# Tuning a minibinder against a glucose/sorbosone dehydrogenase domain-containing protein

The starting design was a 91-residue minibinder, and its target was a glucose/sorbosone dehydrogenase domain-containing protein from Hyphomicrobiales. Every structure and outcome described here was computed, and none was measured.

Target sequence: MRPLAGILGTAWLAFAAGCGTAEARAIRCLFTEPSAILIWRPAARSLTIEDPVTDYPNVRRETVRPVTARRLARGRIDLVAPDGRVLLQLTRDGRGSDGMSDRRYPYSAGNPREQNRDGGCFPVS

Starting design: MSDKIEMDVEVERDEKGFLQVKLVIVKRDPNGKVLPEVILEIIGKNLAKDFILNILRDYVYDVLGKEVDEEQLERVLKKARDRLEELEAEQ

Folding the sequences together gives this model.
Amino acid sequence: MRPLAGILGTAWLAFAAGCGTAEARAIRCLFTEPSAILIWRPAARSLTIEDPVTDYPNVRRETVRPVTARRLARGRIDLVAPDGRVLLQLTRDGRGSDGMSDRRYPYSAGNPREQNRDGGCFPVS
Amino acid sequence: MSDKIEMDVEVERDEKGFLQVKLVIVKRDPNGKVLPEVILEIIGKNLAKDFILNILRDYVYDVLGKEVDEEQLERVLKKARDRLEELEAEQ
Repeated sequence: MRPLAGILGTAWLAFAAGCGTAEARAIRCLFTEPSAILIWRPAARSLTIEDPVTDYPNVRRETVRPVTARRLARGRIDLVAPDGRVLLQLTRDGRGSDGMSDRRYPYSAGNPREQNRDGGCFPVS
Repeated sequence: MSDKIEMDVEVERDEKGFLQVKLVIVKRDPNGKVLPEVILEIIGKNLAKDFILNILRDYVYDVLGKEVDEEQLERVLKKARDRLEELEAEQ
């Protein structure tokens, strides 16, 4: 009886393939008061935070890598910086808001650094 | 035991006249483990040189606190200042 050794190569990280599809999409979050756009890129394990500096069109963009997605009860996800701070809170509840319209987004969101719990997030292409 | 801090800045002006200021801070474990990387970008027009440098300085202290190597920071800020002055002279 011959052992089936040919597939034992760890080079098969096939397993990454099982993780890729939904989490590979970036998720954009919109906040008002104060205005900010946060973009989570799961595949890159990064969070980008963009907000205005002084007057239009001046902006500041901060990118933090890595961030860890901490999954909690009731569909909540916290994005955590390496120092343990929570940078973005998402809940997949279909109740996200952009603060300017009656649209609902797939995720409601919080931005703890600004004490703002009234954001909305959606996947981007 | 102690982490190494790498810090650098790039300053350019795009074809529409926007400044693009990019500061990178990376901490590396002496054993080569992946550590946090942060990138700050300032993009804009009509931003005074000293205002930009103060944003960069304040951000470095916000990220690193007491771990700031002041000589390293001043070299990075001098690089940014020199590049801003070069770009101003080209106008």

The binder laid its third strand alongside a strand of the target. Binder residues Glu37, Ile39, Glu41 and Ile43 formed backbone hydrogen bonds with target Arg65, Thr63, Arg61 and Val59, respectively, and the glutamates also made salt bridges with their arginine partners. In the middle of this stretch, binder Leu40 rested against target Arg60.

At one end of the strand, binder Pro36 met target Pro82. At the other, binder Phe18, Lys45 and Leu47 gathered around the target loop carrying Pro57 and Asn58. The binder's first helix set Phe51 against target Val53 and Thr54, and Tyr59 against target Glu62.

Each variant was made from, and compared with, the best design so far, called the reference. All substitutions were in the binder.

## 1. p.Leu40Ala

The model said that p.Leu40Ala greatly weakened the interface. Leucine had leaned against target Arg60, and with alanine the binder could no longer be placed reliably. An arginine offers a hydrocarbon stem below its charged tip, and a lone methyl group was probably too short to cover it. Leu40 stayed.

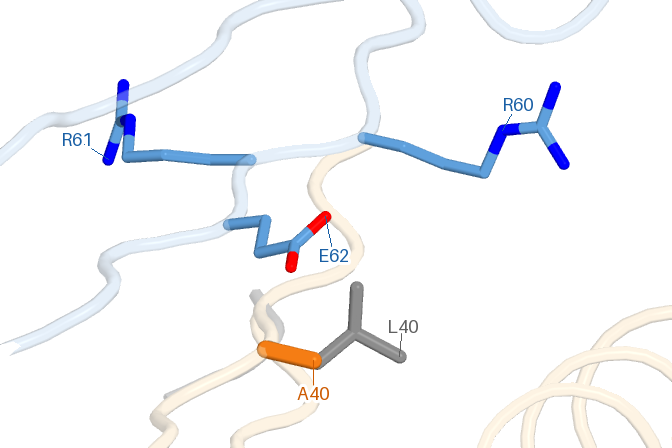
The p.Leu40Ala site with target Arg60, Arg61 and Glu62; close-ups show the old side chain in gray, the new one in orange and target residues in blue. Dashes in these pictures mark polar contacts in a single prediction; a bond that most other predictions lack is treated as absent in the text.

## 2. p.Lys45Gly

The computed verdict on p.Lys45Gly was that it seemed to hurt binding. Glycine preserved the backbone hydrogen bond to target Asn58, while binder Asn46 gained a bond to the same residue and binder Leu47 reached target Val53. These contacts did not explain the decline, though glycine may have made the loop too flexible. Lys45 was retained.

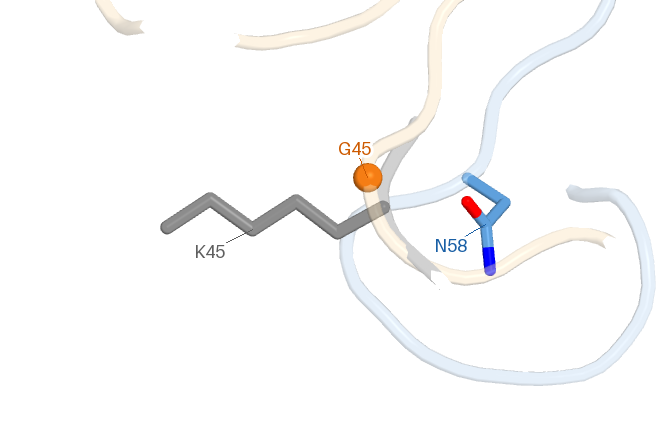
The p.Lys45Gly substitution beside target Asn58.

## 3. p.Pro36Glu and p.Ile39Met

Checked in silico, p.Pro36Glu with p.Ile39Met looked like an upgrade. Glutamate sat against target Pro82 as proline had, and methionine kept the backbone pairing with target Thr63. The unchanged contacts offered no explanation, and neither substitution could be credited alone. Both entered the new reference.

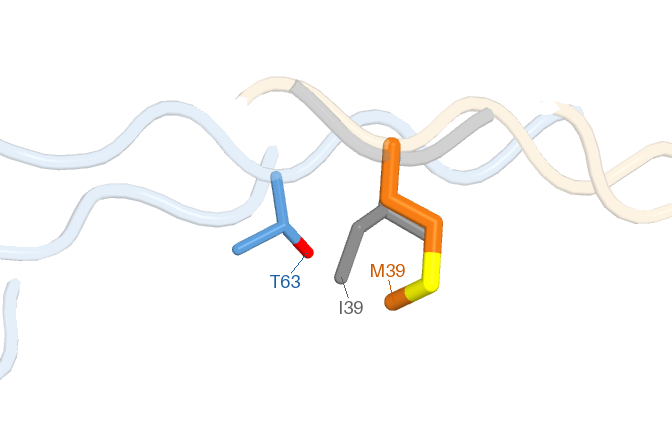
The p.Ile39Met substitution with target Thr63.

## 4. p.Val63Lys

With p.Val63Lys, the predicted interaction was reinforced. Valine, on the binder's first helix, had made no consistent contact with the target, whereas lysine brought its positive charge near target Arg85. Like charges ordinarily repel, so that proximity did not account for the gain, although the longer side chain may have reached other partners. Lys63 was carried forward.

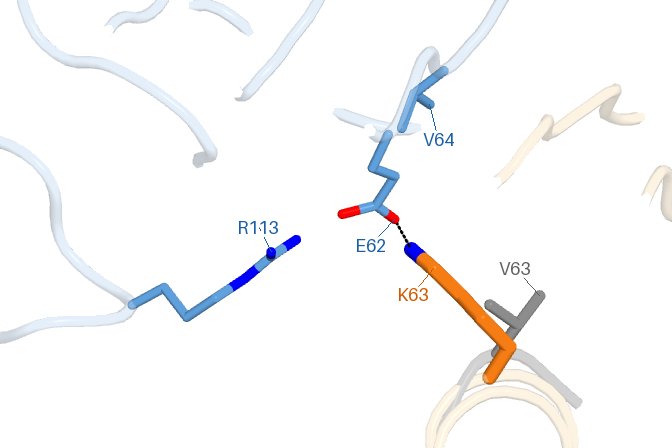
The p.Val63Lys site with target Glu62, Val64 and Arg113.

## 5. p.Leu40Gly

In the prediction, p.Leu40Gly appeared to impair binding severely. Leucine had nestled against target Arg60 and Glu62, but glycine only grazed the target strand, and the binder moved. Binder Glu41 gained a backbone bond to target Arg60, binder Ile43 lost its own to target Val59, and binder Phe18 left target Pro57. Together with the alanine result, this suggested that leucine's bulk helped keep the strands aligned. The reference stood.

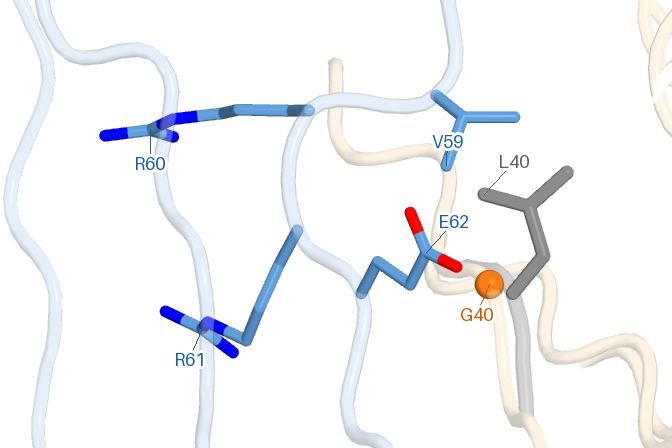
The p.Leu40Gly substitution with target Val59, Arg60, Arg61 and Glu62.

## 6. p.Gly44Thr

According to the model, p.Gly44Thr left the interface about as strong as before. Glycine, at the end of the binder's third strand, had hardly met target Asn58, while threonine lay against it and formed a hydrogen bond. Neighbouring loop residues also gained contacts, but binder Ile43 lost its packing against target Val59, and binder Phe51 left target Val53. Gains and losses may have cancelled, and Gly44 stayed.

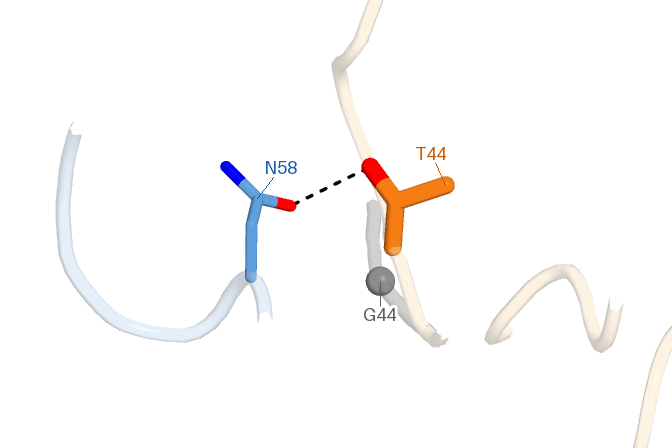
The p.Gly44Thr substitution next to target Asn58.

## 7. p.Phe51Val

The computed assessment of p.Phe51Val was that it seemed not to matter for binding. The aromatic ring had covered target Val53 and Thr54, and the smaller valine merely brushed Thr54. This patch of the binder's helix therefore seemed to contribute little. The reference kept Phe51.

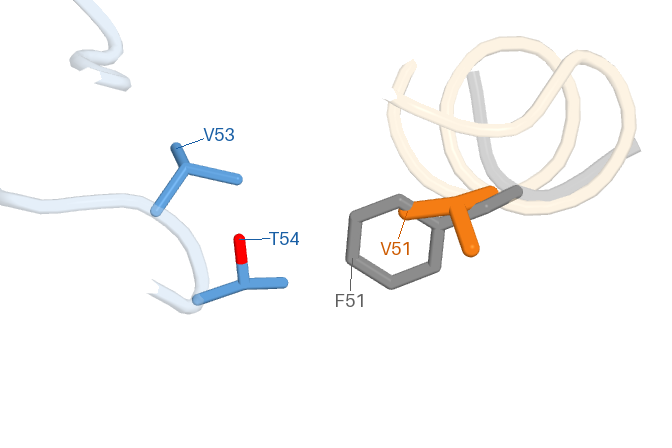
The p.Phe51Val site with target Val53 and Thr54.

## 8. p.Val38Thr and p.Met39Ile

Tested computationally, p.Val38Thr with p.Met39Ile looked like a wash. Threonine, similar in shape to valine but more polar, traded packing against target Val64 for glancing contacts along the target strand. Restoring isoleucine preserved the bond to target Thr63, as expected for an interaction between backbones. Neither substitution was adopted.

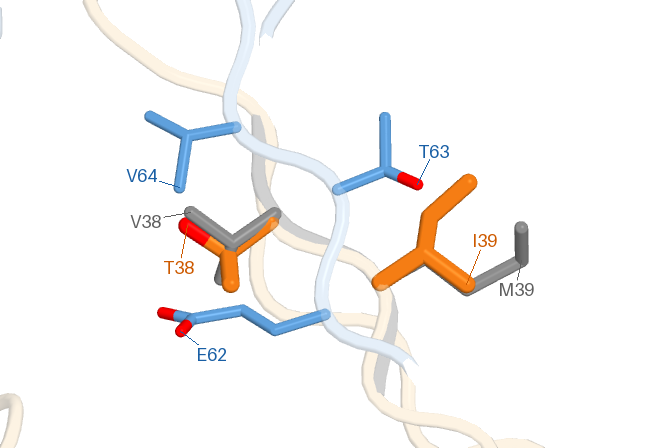
The p.Val38Thr and p.Met39Ile substitutions with target Glu62, Thr63 and Val64.

## 9. p.Glu36Arg and p.Asp62Leu

Owing to p.Glu36Arg and p.Asp62Leu, the modelled interaction was undermined. Arginine still lay against target Pro82, but leucine gave up the aspartate's faint contact with target Arg85, and binder Leu40 parted from target Glu62. Both substitutions removed negative charge near an arginine-rich surface, a plausible cost that could not be divided between them. The pair was dropped.

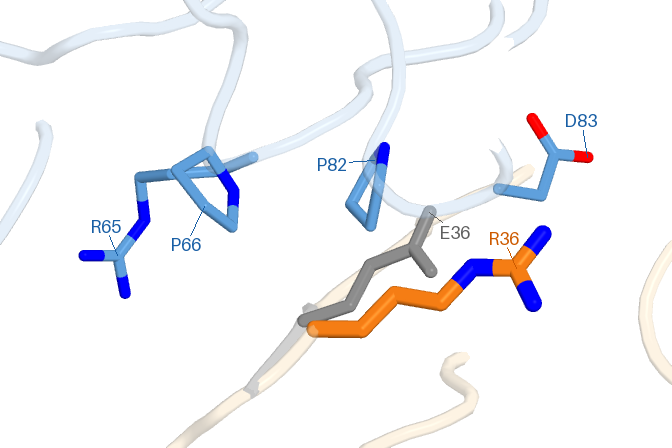
The p.Glu36Arg site with target Arg65, Pro66, Pro82 and Asp83, the old binder overlaid on the new pose.

## 10. p.Leu47Trp and p.Tyr59Asn

Together, p.Leu47Trp and p.Tyr59Asn appeared to impair predicted binding. Tryptophan did not maintain leucine's contact with target Asn58. Asparagine hydrogen-bonded to target Arg60, replacing tyrosine's hydrogen bond and packing with target Glu62. Binder Val38 and Leu40 also lost their hold on target Val64 and Arg60, respectively, though binder Ile42 reached that arginine. Either substitution could have been responsible, and neither was kept.

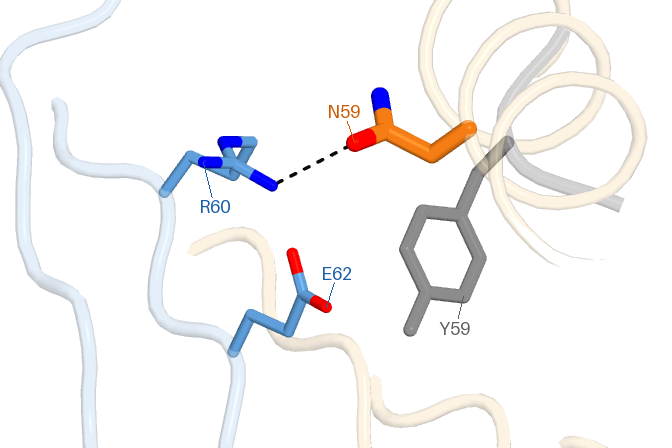
The p.Tyr59Asn substitution with target Arg60 and Glu62.

## 11. p.Glu37Ala

The model indicated that p.Glu37Ala weakened the interface sharply. Alanine retained the backbone bond to target Arg65 but could not form the salt bridge. The binder settled differently, picking up contacts elsewhere while its Phe18, Leu40 and Ile43 lost packing against target Pro57, Glu62 and Val59. The charge pair probably anchored this end of the strand, and Glu37 remained.

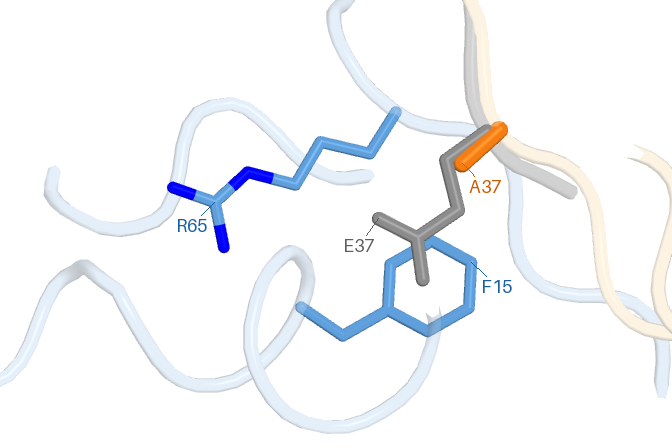
The p.Glu37Ala site with target Phe15 and Arg65, the old binder superimposed on the new pose.

## 12. p.Lys63Glu

The prediction for p.Lys63Glu was that it hurt binding badly. Lysine had sat near target Arg85, so a negative charge might have seemed a natural match, yet no dependable binding arrangement emerged. Since lysine had also outperformed valine, its charge probably suited the wider surroundings, which included the acidic target Glu62. Lys63 stayed.

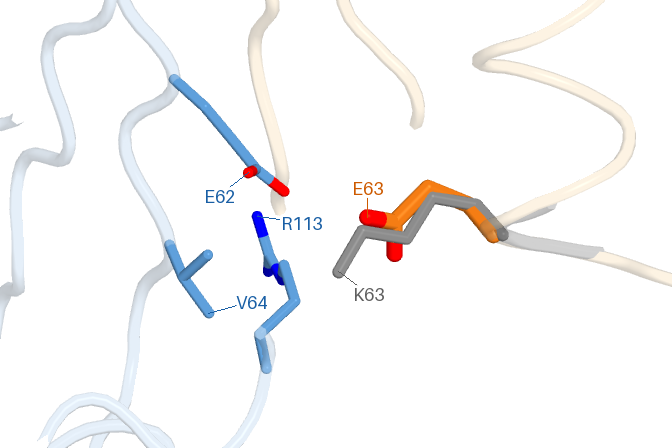
The p.Lys63Glu site with target Glu62, Val64 and Arg113, the variant overlaid on the earlier design's pose.

## 13. p.Gly44Asn

Examined in silico, p.Gly44Asn looked like a downgrade. Where glycine had only skimmed target Asn58, asparagine hydrogen-bonded to that residue's backbone and pressed against target Tyr56. The added contacts left the result unexplained, and the reference kept its glycine.

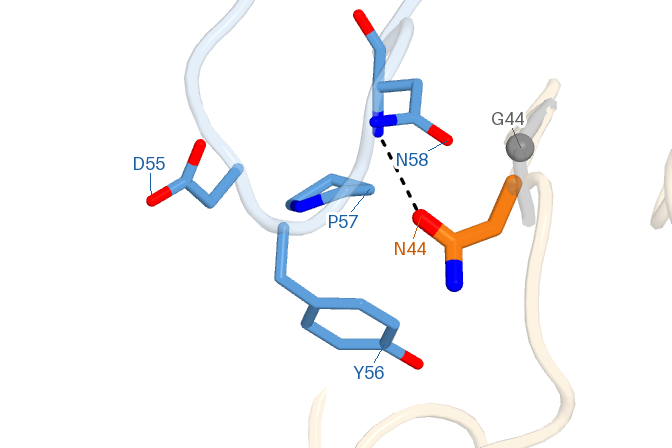
The p.Gly44Asn site with target Asp55, Tyr56, Pro57 and Asn58, the old binder placed on the new pose.

## 14. p.Gly44Tyr

As a result of p.Gly44Tyr, the computed interaction was weakened. Tyrosine made no more of target Asn58 than glycine had. The binder changed position, and its Leu40, Leu47 and Phe51 lost contact with target Glu62, Asn58 and Val53, respectively. The large ring may have been hard to accommodate beside the target loop, where threonine had been tolerated. Gly44 again remained.

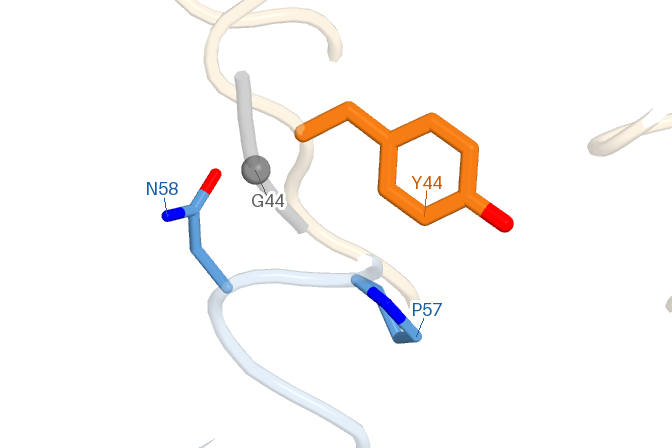
The p.Gly44Tyr substitution with target Pro57 and Asn58.

## 15. p.Glu36Trp

In the model, p.Glu36Trp appeared to improve binding. Tryptophan kept the contact with target Pro82, and neighbouring binder Glu37 now lay against its salt-bridge partner, target Arg65, although binder Leu40 lost touch with target Glu62. Aromatic rings often stack well on proline, so the broad indole may have offered a better surface than glutamate. This variant became the reference.

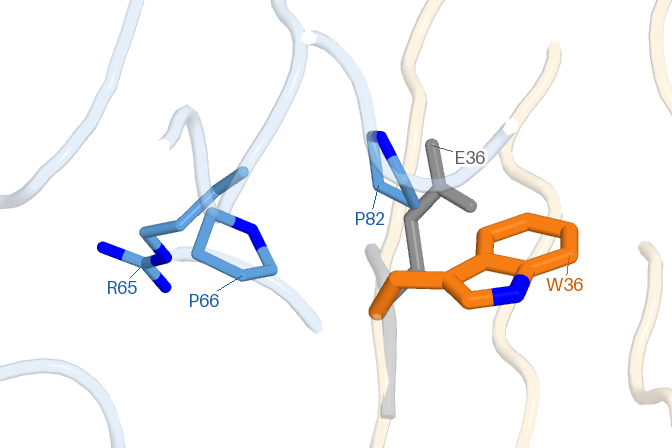
The p.Glu36Trp site with target Arg65, Pro66 and Pro82, the old binder overlaid on the new pose.

## 16. p.Glu41Ala and p.Leu47Met

The model said that p.Glu41Ala with p.Leu47Met left the interface's strength essentially intact. Alanine lost the salt bridge and packing with target Arg61 but kept the backbone bond. Methionine took over leucine's contact with target Asn58, and binder Leu40 regained target Glu62. Unless those changes masked a cost, this salt bridge mattered less than the one made by binder Glu37. The reference was unchanged.

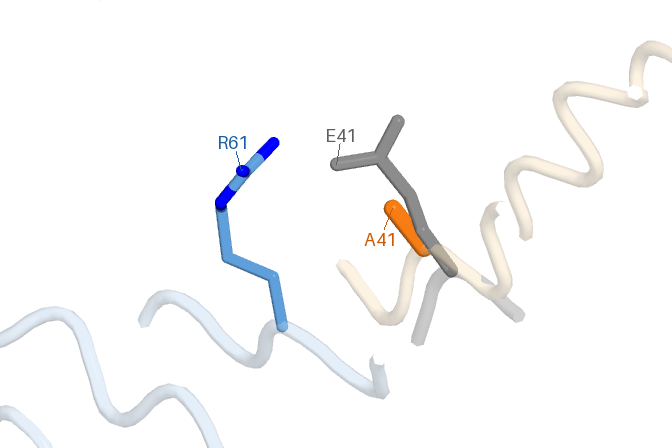
The p.Glu41Ala substitution with target Arg61.

## 17. p.Met39Glu and p.Ile43Thr

The computed verdict on p.Met39Glu with p.Ile43Thr was that the pair seemed to make little difference to binding. The backbone bonds to target Thr63 and Val59 survived. Binder positions 41 and 43 lost packing against target Arg61 and Val59, while binder Leu40 recovered target Glu62. Positions 39 and 43 thus seemed to act mainly through their backbones. Neither substitution was carried forward.

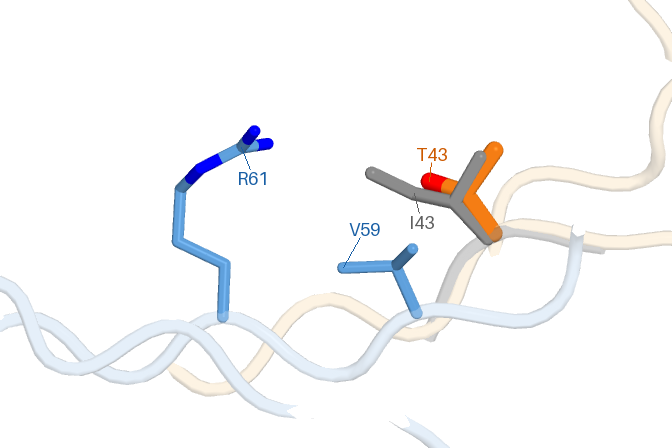
The p.Ile43Thr site with target Val59 and Arg61.

## 18. p.Val24Thr

Checked computationally, p.Val24Thr looked like an even trade. In the reference, this valine on the binder's second strand touched Leu4 and Leu8 of a target helix. The more polar threonine made no lasting contact there, which suggested that the hydrophobic patch was dispensable. Val24 stayed.

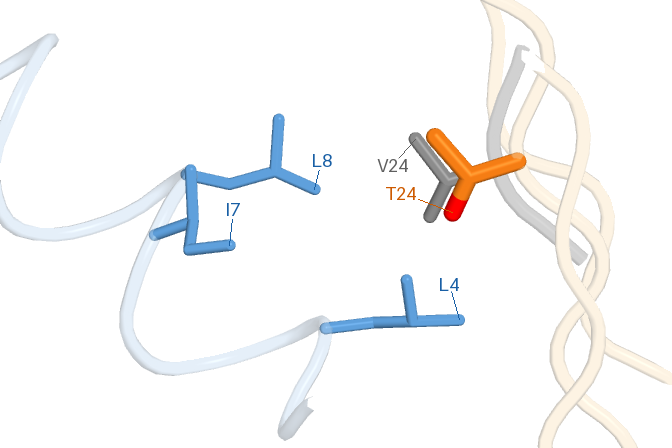
The p.Val24Thr substitution with target Leu4, Ile7 and Leu8.

## 19. p.Phe18Leu and p.Val24Leu

With p.Phe18Leu and p.Val24Leu, the predicted interaction was largely undisturbed. Binder Leu18 scarcely reached target Pro57, where phenylalanine had rested, but binder Lys45 gained contact with that proline. Binder Leu24 kept target Leu4 and Leu8 and extended to target Trp12. The changes may have offset each other or simply mattered little, and neither was retained.

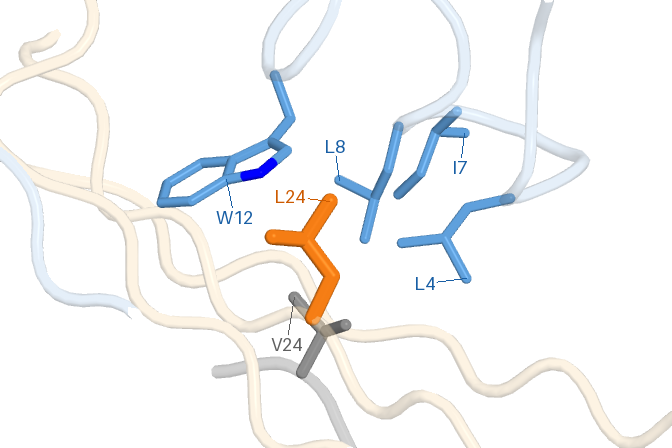
The p.Val24Leu site with target Leu4, Ile7, Leu8 and Trp12.

## The final design

The best design overall was variant 15, which was predicted to be far better than the start. It differed from the starting design by p.Pro36Trp, p.Ile39Met and p.Val63Lys.

Final sequence: MSDKIEMDVEVERDEKGFLQVKLVIVKRDPNGKVLWEVMLEIIGKNLAKDFILNILRDYVYDKLGKEVDEEQLERVLKKARDRLEELEAEQ

Its confidently modelled interface preserved the original strand pairing. Binder Lys63 formed a salt bridge with target Glu62 despite lying near target Arg85 and Arg113, a possible reason why lysine had beaten both valine and glutamate. Beside it, binder Asp62 made a salt bridge with target Arg85.

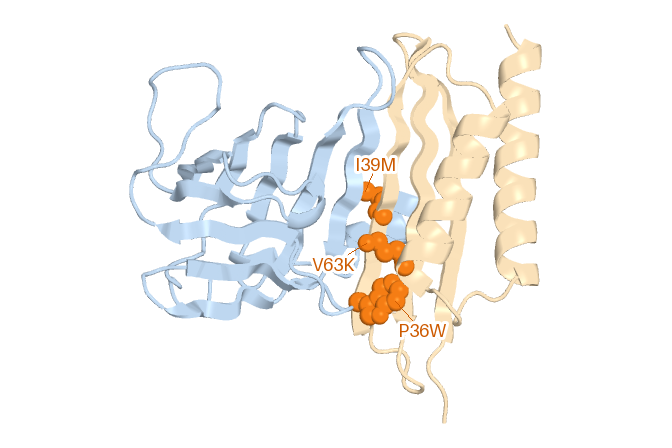
The whole final complex, with the target in pale blue, the binder in pale orange and side chains that differ from the start as orange spheres.

## What this target wants from a binder

The predictions favored a binder strand paired with the target from Val59 to Arg65 and secured by a few side chains. The clearest needs were leucine's hydrophobic bulk at binder position 40 against target Arg60, glutamate's negative charge at 37 for target Arg65, and lysine's long, positive side chain at 63 near target Glu62. Tryptophan was preferred at binder position 36, against target Pro82.

The predictions were more permissive at binder positions 24 and 51 and, in paired substitutions, at 18, 38, 39, 41 and 43, where the backbone pairing survived the changes.

They argued most strongly against shrinking binder Leu40, stripping the charge from Glu37 or reversing that of Lys63. They also disfavored glycine at binder position 45, asparagine or tyrosine at 44, and the combinations of Arg36 with Leu62 and Trp47 with Asn59. Extra contacts around the target's Asn58 loop brought no predicted benefit, so the favored approach was to preserve the strand and its anchors before adding anything at that edge.